User: I have a starting design, a 64-residue minibinder against a putative pre-16S rRNA nuclease from a Verrucomicrobiota bacterium.

Binder: SEEEAFRRILEEAERLFREARRRGDREMAKQAFREIPVKAFQEMSEEMVQRFFDALRELSARYQ

Target: MIARLLGLDYGDSRIGLAISDQLGSFAHPYRTLPSGHRVVEEIRAIVAREQISGIVIGLPRNMDGTLGSSAAKAKTFGEQLALALPAIKILFWDERLTTQEAQRALHAAGKTTRQSRKMIDQVAAQILLQNYLDSLQWARLSNA

A model of the two together, with the target as the first chain:
């Protein structure tokens, strides 16, 4: 069975979501949700509706490569999701480069990060999910 | 208008997906998925962007 994955960019105010196709080939921006006490229930509804089998949560790093309070919050949220969705695989993925990639894409299109915060959230989720999907391809090719 | 932008940008996406499939160019498809949403955000309201993302996802599935 081909697994559909949800990419999640956690933030204090907003959570950016991306979703894979049914073949697990490409990530697509999906939605931005407000952070808060209802967000876990919103994600449960999405998991059921879209038949999500796994959630990839970005683990942000400081510019110096260290984990900070943002990473701790993302981990805590992922543990909360794991408790609420015990059948769903929850994993963390290094996203130090995803914010930089999102900003480069916006600059190539002539946009500033201030004007596009919700878009940044969804694009960051898309990039982290796509990087994870690509890592599965490379692992398969390397082992074949 | 944002309806005109919706159609125009979706047509651009289709051309990119069709060419990526014709060439077998996975990187071209990934680049389109990165660039097209940015264009939608630039020209459409949040509500229209959400409809556009649904349409884009449907469109991309045709070129899998």
């Amino acid at each position: 069975m081909i697994a559909r994955l949800l990419g999640l960019d956690y933030g204090d105010s907003r959570i950016g979501l991306a979703i894979s196709d049914q073949l697990g080939s490409f990530a697509h921006p999906y939605r931005t949700l407000p952070s808060g006490h209802r967000v876990v229930e919103e994600i449960r509804a999405i998991v059921a509706r879209e038949q999500i089998s796994g959630i990839v949560i970005g683990l942000p790093r400081n510019m110096d490569g260290t984990l900070g309070s943002s990473a701790a919050k993302a981990k805590t949220f992922g543990e909360q999701l794991a408790l609420a969705l015990p059948a769903i695989k929850i994993l963390f993925w290094d996203e130090r480069l995803t914010t930089q990639e999102a900003q480069r894409a916006l600059h190539a299109a002539g946009k500033t990060t201030r004007q596009s915060r919700k878009m940044i959230d969804q694009v960051a989720a898309q990039i982290l999910l796509q990087n994870y999907l690509d890592s599965l391809q490379w692992a398969r090719l390397s082992n074949a | 208008s944002e309806e005109e932008a919706f159609r125009r940008i979706l047509e651009e996406a289709e051309r990119l997906f069709r060419e990526a499939r014709r060439r077998g160019d996975r990187e071209m498809a990934k680049q389109a998925f990165r660039e097209i949403p940015v264009k939608a955000f630039q020209e459409m309201s949040e509500e229209m962007v959400q409809r556009f993302f649904d349409a884009l996802r449907e469109l991309s599935a045709r070129y899998q």

How does it sit on the target?

Reply: Mainly through its second and third helices. On helix 2, Arg26, Ala29, Lys30 and Phe33 gather around target Phe26, with Arg26 and Lys30 forming salt bridges to target Asp134. Farther along, binder Pro37 meets target Pro29, while Val38 and Phe41 lie against target Met119. On helix 3, Glu46 pairs with target Lys118, Phe53 rests on target Pro29, and Arg57 lies along target His28 and Tyr30.

These structures, and every gain, loss or unchanged result, are computed estimates rather than measurements.

User: What does Q64H do at the binder's C-terminus?

Reply: Computed binding stays about the same. Gln64 hydrogen-bonds to target Asp21 and touches target Leu23, whereas histidine leans on target Phe26. The exchange appears roughly even, and the starting sequence remains the working design.

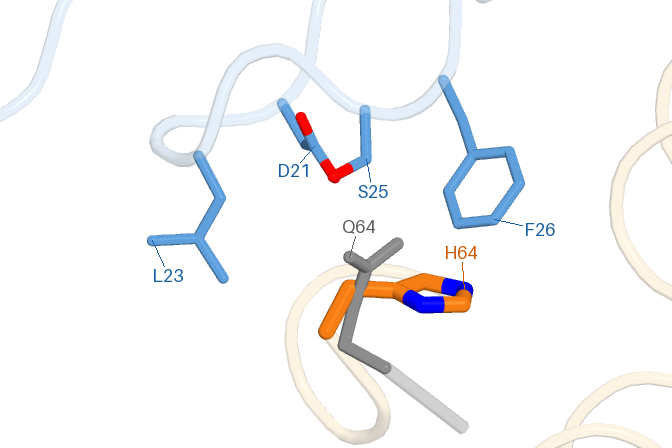
Q64H near target Asp21, Leu23 and Phe26, with the old side chain gray, the new one orange and target residues blue. These views use one predicted model apiece and draw its polar contacts as dashes; only those that persist from model to model count as bonds in the text.

User: And L56H, in helix 3?

Reply: It is predicted to weaken binding. Leu56 has no consistent contact with the target, and the variant cannot be placed reliably, so contacts offer no explanation. The leucine may support the binder's own fold.

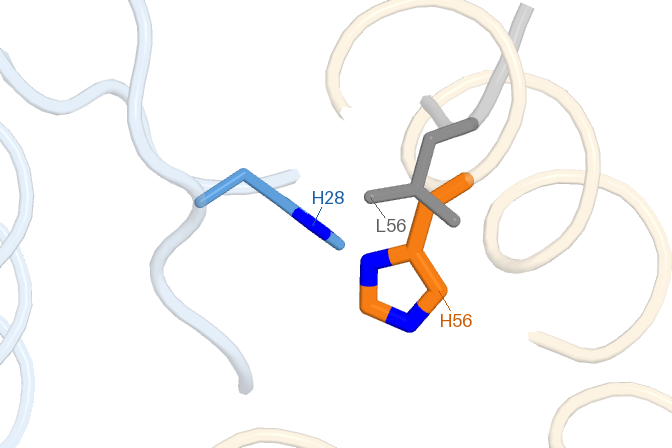
L56H shown with target His28.

User: What about F41A, in helix 2?

Reply: Predicted binding hardly changes. Alanine still touches target Met119, its backbone hydrogen-bonds to target Lys111, and binder Ser60 gains a hydrogen bond to target His28. The aromatic ring seems dispensable, though the mutation is not kept.

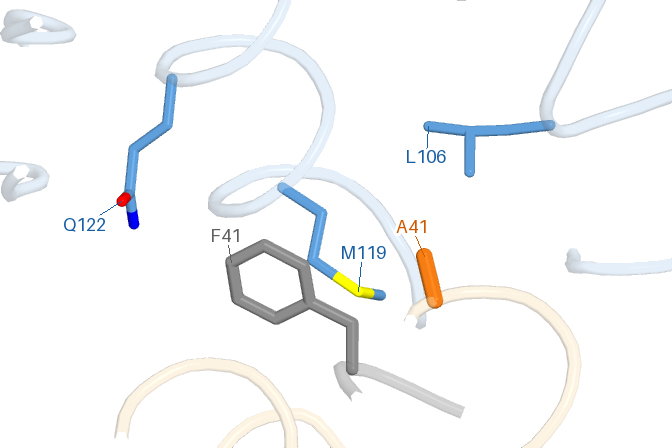
F41A beside target Leu106, Met119 and Gln122.

User: How does F33I fare on the same helix?

Reply: Computed binding goes up, and F33I enters the working design. Isoleucine keeps the packing against target Phe26 and His28, although the backbone hydrogen bond to target Gln126 is lost. Binder Phe53 also reaches target Met119. A more compact hydrophobic side chain may let the helices settle better.

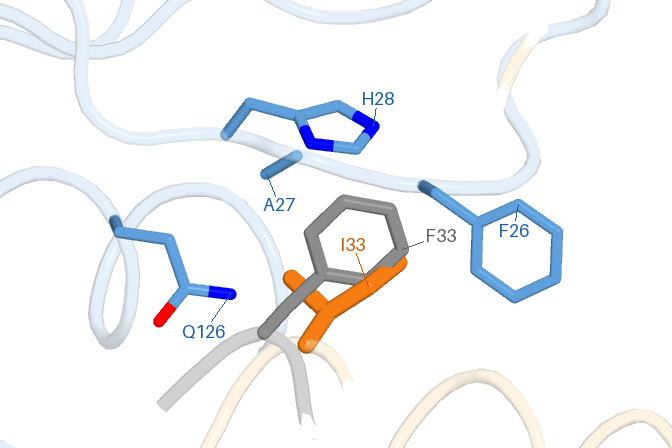
F33I with target Phe26, His28 and Gln126.

User: What happens with R57Y, in helix 3?

Reply: It is predicted to weaken binding greatly. Tyrosine retains arginine's contact with target His28 but leaves target Tyr30 for Ile19 and Arg4, hydrogen-bonding to the latter. Binder Asp54 gains a salt bridge to target Arg31, and binder Ser60 a hydrogen bond to target His28. Despite these additions, the rigid ring may fit poorly where flexible arginine can adapt.

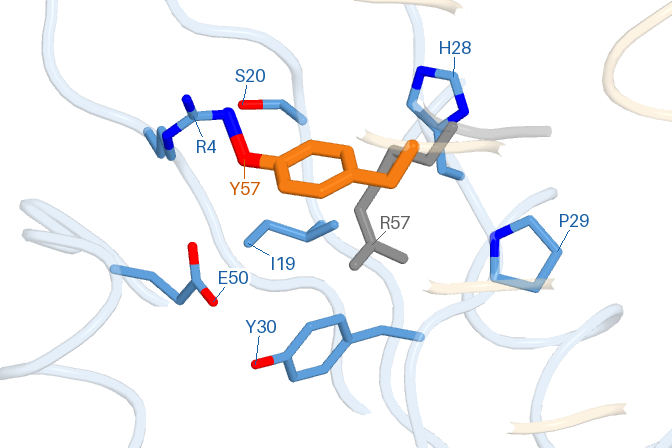
R57Y among target Arg4, Ile19, His28 and Tyr30.

User: And R34T, in helix 2?

Reply: Computed binding is essentially level. Arg34 has no steady partner on the target, and threonine only grazes target Gln126. New links from binder Phe41's backbone to target Lys111 and from binder Asp54 to target Arg31 bring no evident benefit, so Arg34 stays.

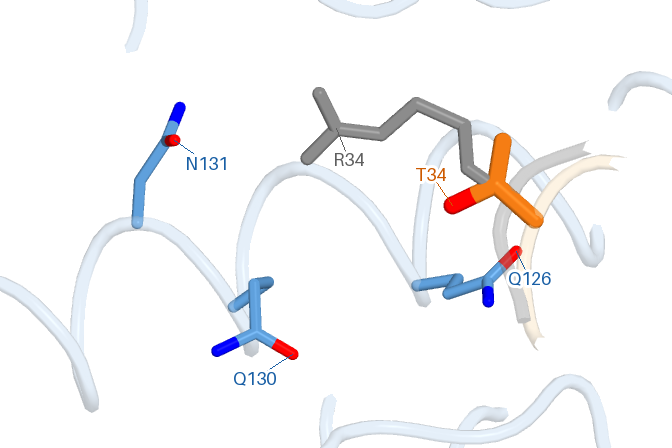
R34T near target Gln126, Gln130 and Asn131.

User: What does K30V do, one turn earlier?

Reply: Computed binding goes down. Valine preserves the packing against target Phe26 and Gln130 but cannot replace lysine's salt bridge to target Asp134. Losing that charge pair is the likely cost.

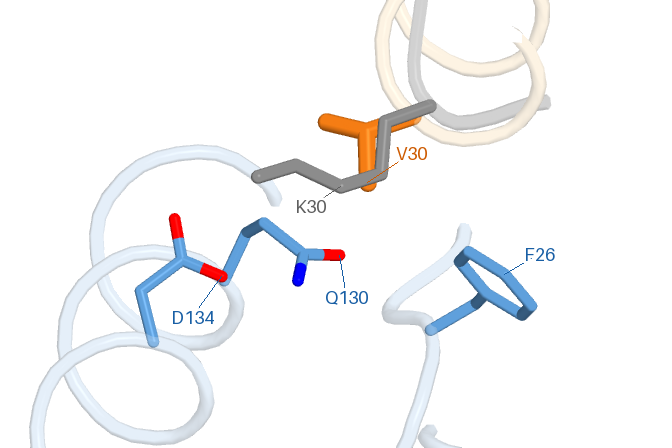
K30V with target Phe26, Gln130 and Asp134.

User: How about I33A?

Reply: This mutation is predicted to weaken binding sharply. The backbone hydrogen bond to target Gln126 returns, but the packing against target Phe26 and His28 disappears. Alanine's methyl group is probably too short to cover those rings.

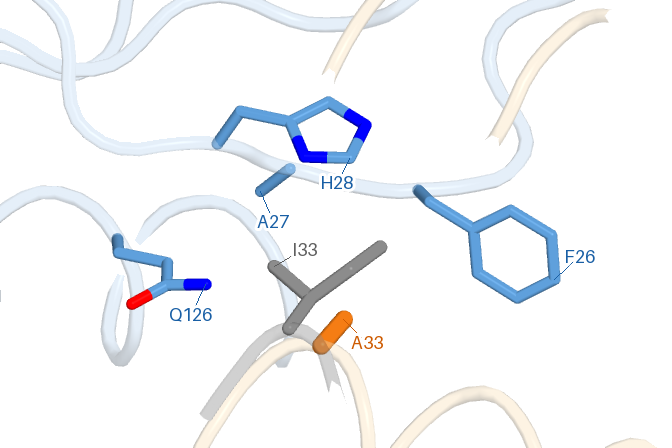
I33A beside target Phe26, His28 and Gln126.

User: And R57W?

Reply: Computed binding goes down steeply. Arginine lies along target His28 and Tyr30, while the tryptophan variant has no trustworthy placement to compare. Together with tyrosine, it suggests that large aromatics suit this position badly.

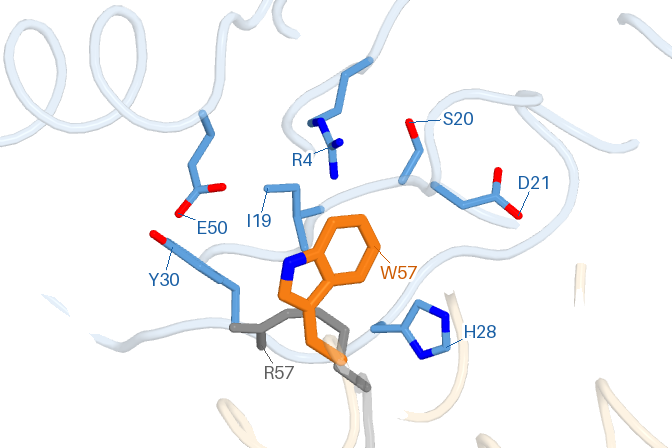
R57W among target Arg4, Ile19, His28 and Tyr30.

User: What comes of I33G?

Reply: It is predicted to weaken binding. Like alanine, glycine makes the backbone hydrogen bond to target Gln126 and gives up isoleucine's packing, again pointing to a need for hydrophobic bulk. The contacts do not explain why glycine costs less than alanine.

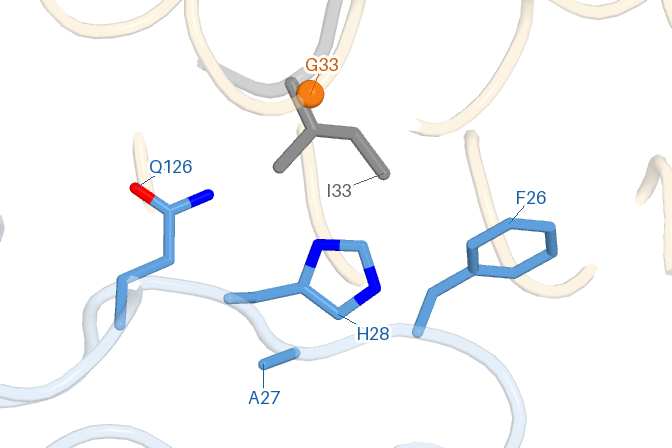
I33G near target Phe26, His28 and Gln126.

User: What about R26N, early in helix 2?

Reply: Little changes in predicted binding. Asparagine stays against target Phe26 but loses the salt bridge to target Asp134 and the hydrogen bonds to target Gln137 and the Ser25 backbone. Gains elsewhere may compensate, as binder Asp54 pairs with target Arg31 and binder Phe41's backbone bonds to target Lys111. The working design keeps Arg26.

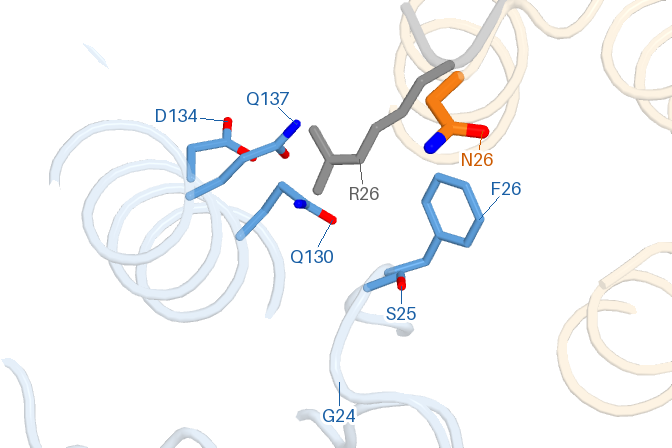
R26N with target Ser25, Phe26, Asp134 and Gln137.

User: And E46M, in helix 3?

Reply: Computed binding holds steady, and the mutation is set aside. In the working design, Glu46 only brushes target Lys118 and Met119, so there is probably little to lose. Methionine rests against target Gln115 instead, with no clear advantage.

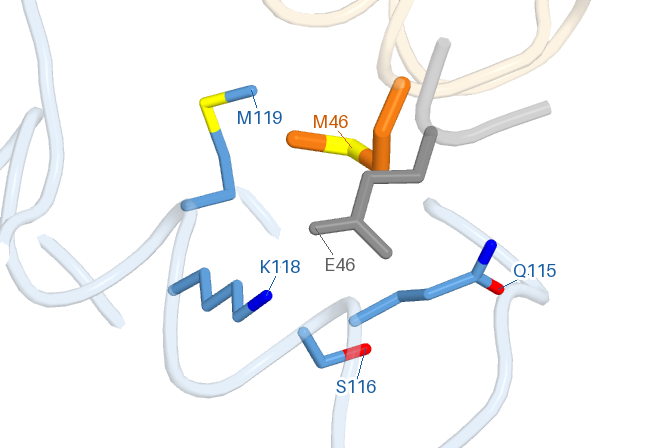
E46M beside target Gln115, Lys118 and Met119.

User: How does K30Y compare?

Reply: The variant is predicted to bind more weakly. Tyrosine keeps contact with target Gln130 but loses target Phe26 and the Asp134 salt bridge, and binder Gln64 stops packing against target Asp21. Valine also lacked that bridge, which supports a role for lysine's positive charge.

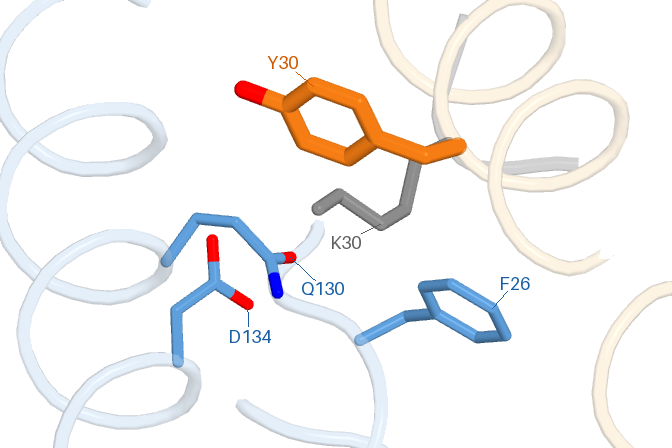
K30Y near target Phe26, Gln130 and Asp134.

User: What does R57V do?

Reply: It leaves computed binding about where it was, so Arg57 stays. Valine touches target His28 but not Tyr30. Binder Phe53 shifts from target Met119 to Tyr30, while binder Gln50 and Asp54 engage target Arg31. A small side chain seems tolerable here, perhaps because its neighbours make up the difference.

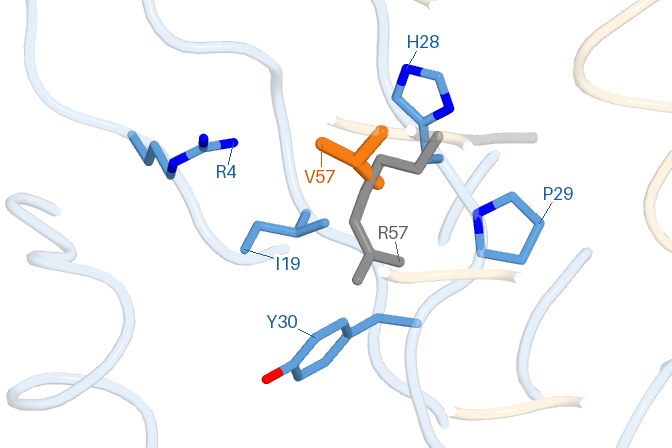
R57V with target His28, Pro29 and Tyr30.

User: And R34S?

Reply: No real change in binding is predicted. Where arginine had no lasting contact, serine just skims target Gln126, and binder Ile33 gains a backbone hydrogen bond to that residue. As with threonine, a small polar group seems to add little, and it is not kept.

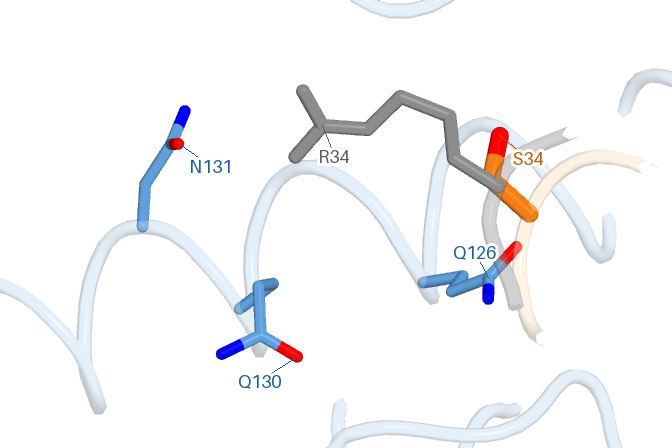
R34S beside target Gln126, Gln130 and Asn131.

User: What about S60L, late in helix 3?

Reply: Computed binding goes down. Serine and leucine each make only glancing contact with target His28, and the variant gains a backbone hydrogen bond from binder Phe41 to target Lys111. These contacts leave the decline unexplained.

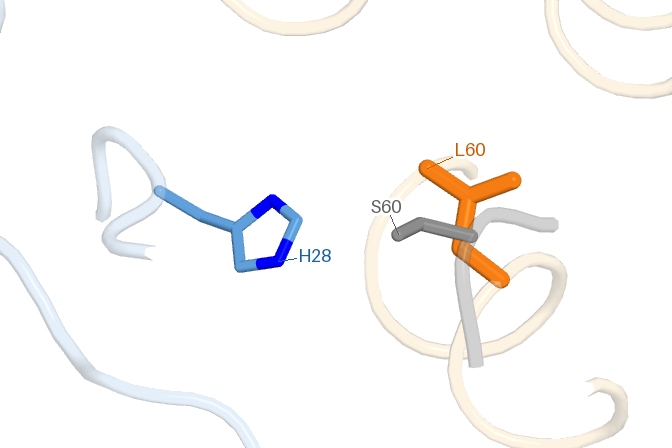
S60L shown with target His28.

User: How does R34L fare?

Reply: It is predicted to strengthen binding, and joins F33I in the working design. Unlike arginine, leucine lightly touches target Gln126 and Ile127, and binder Ile33 regains its backbone hydrogen bond to Gln126. Serine restored that bond without benefit, so leucine's nonpolar surface or its preference for helices is a likelier cause.

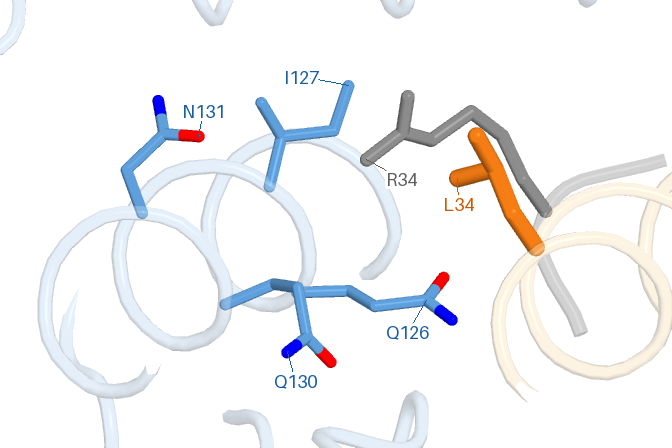
R34L near target Gln126, Ile127 and Gln130.

User: And F41L?

Reply: Computed binding goes up substantially, and the mutation is carried forward. In the working design, Phe41 spreads over target Gln115, Ser116 and Met119, whereas leucine confines itself to Met119. Meanwhile, binder Leu34 settles against target Gln126 and Gln130, and binder Glu46 against target Met119. Leucine may allow closer seating across the interface while supplying bulk that alanine lacked, although alanine was tried in a different background.

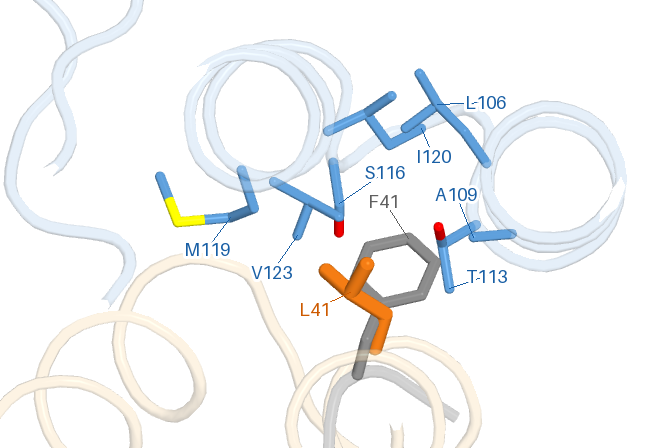
F41L among target Ser116, Met119, Ile120 and Val123.

User: What does L41H do?

Reply: It is predicted to weaken binding. Histidine still meets target Met119, but the packing just gained by binder Leu34 and Glu46 is lost. New contacts from binder Val38, Arg57 and Gln64 to target Leu106, Ile19 and Leu23, respectively, do not make up for it. A flat, polar ring probably fits beside the methionine less well than leucine.

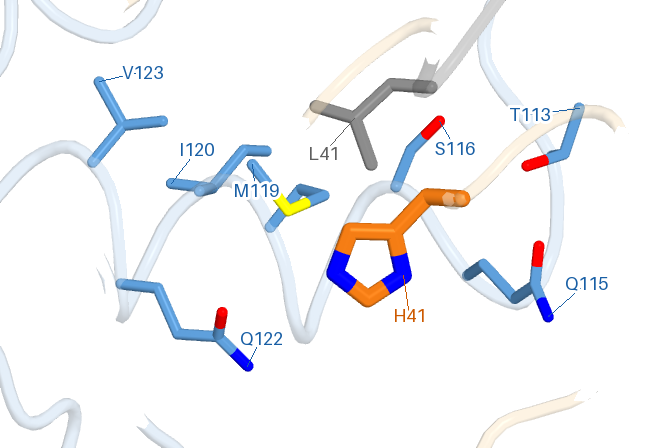
L41H with target Gln115, Met119 and Val123.

User: Which design comes out best overall?

Reply: The one carrying F33I, R34L and F41L, which is predicted to bind far more strongly than the start and has a confidently modelled interface.

Its sequence: SEEEAFRRILEEAERLFREARRRGDREMAKQAILEIPVKALQEMSEEMVQRFFDALRELSARYQ

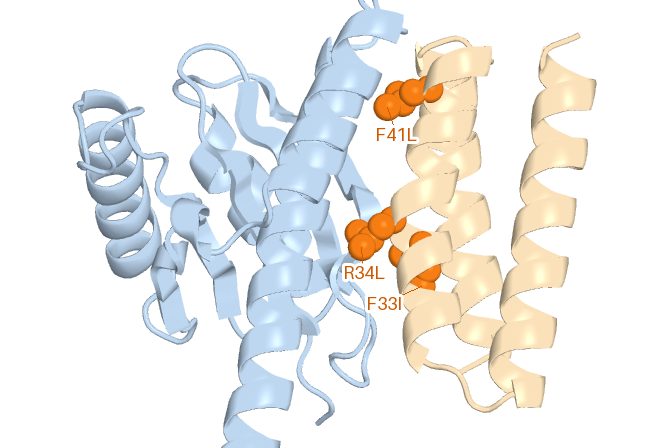
The whole final complex, with the target pale blue, the binder pale orange and side chains that differ from the start as orange spheres.

User: So what does this target want from a binder?

Reply: The predictions favor medium-sized aliphatic side chains along binder helix 2: isoleucine at 33 against target Phe26 and His28, leucine at 34 against target Gln126 and Gln130, and leucine at 41 against target Met119. They also favor lysine at binder position 30, pairing with target Asp134. Helix 3 completes the modelled interface, with Phe53 on target Pro29 and Met119, Arg57 along target His28 and Tyr30, and Glu46 and Asp54 pairing with target Lys118 and Arg31.

Binder positions 26, 46 and 64 tolerate the replacements tried, and 57 accepts valine. The predictions argue against large aromatics at 57, alanine or glycine at 33, uncharged valine or tyrosine at 30, histidine at 41 or 56, and leucine at 60.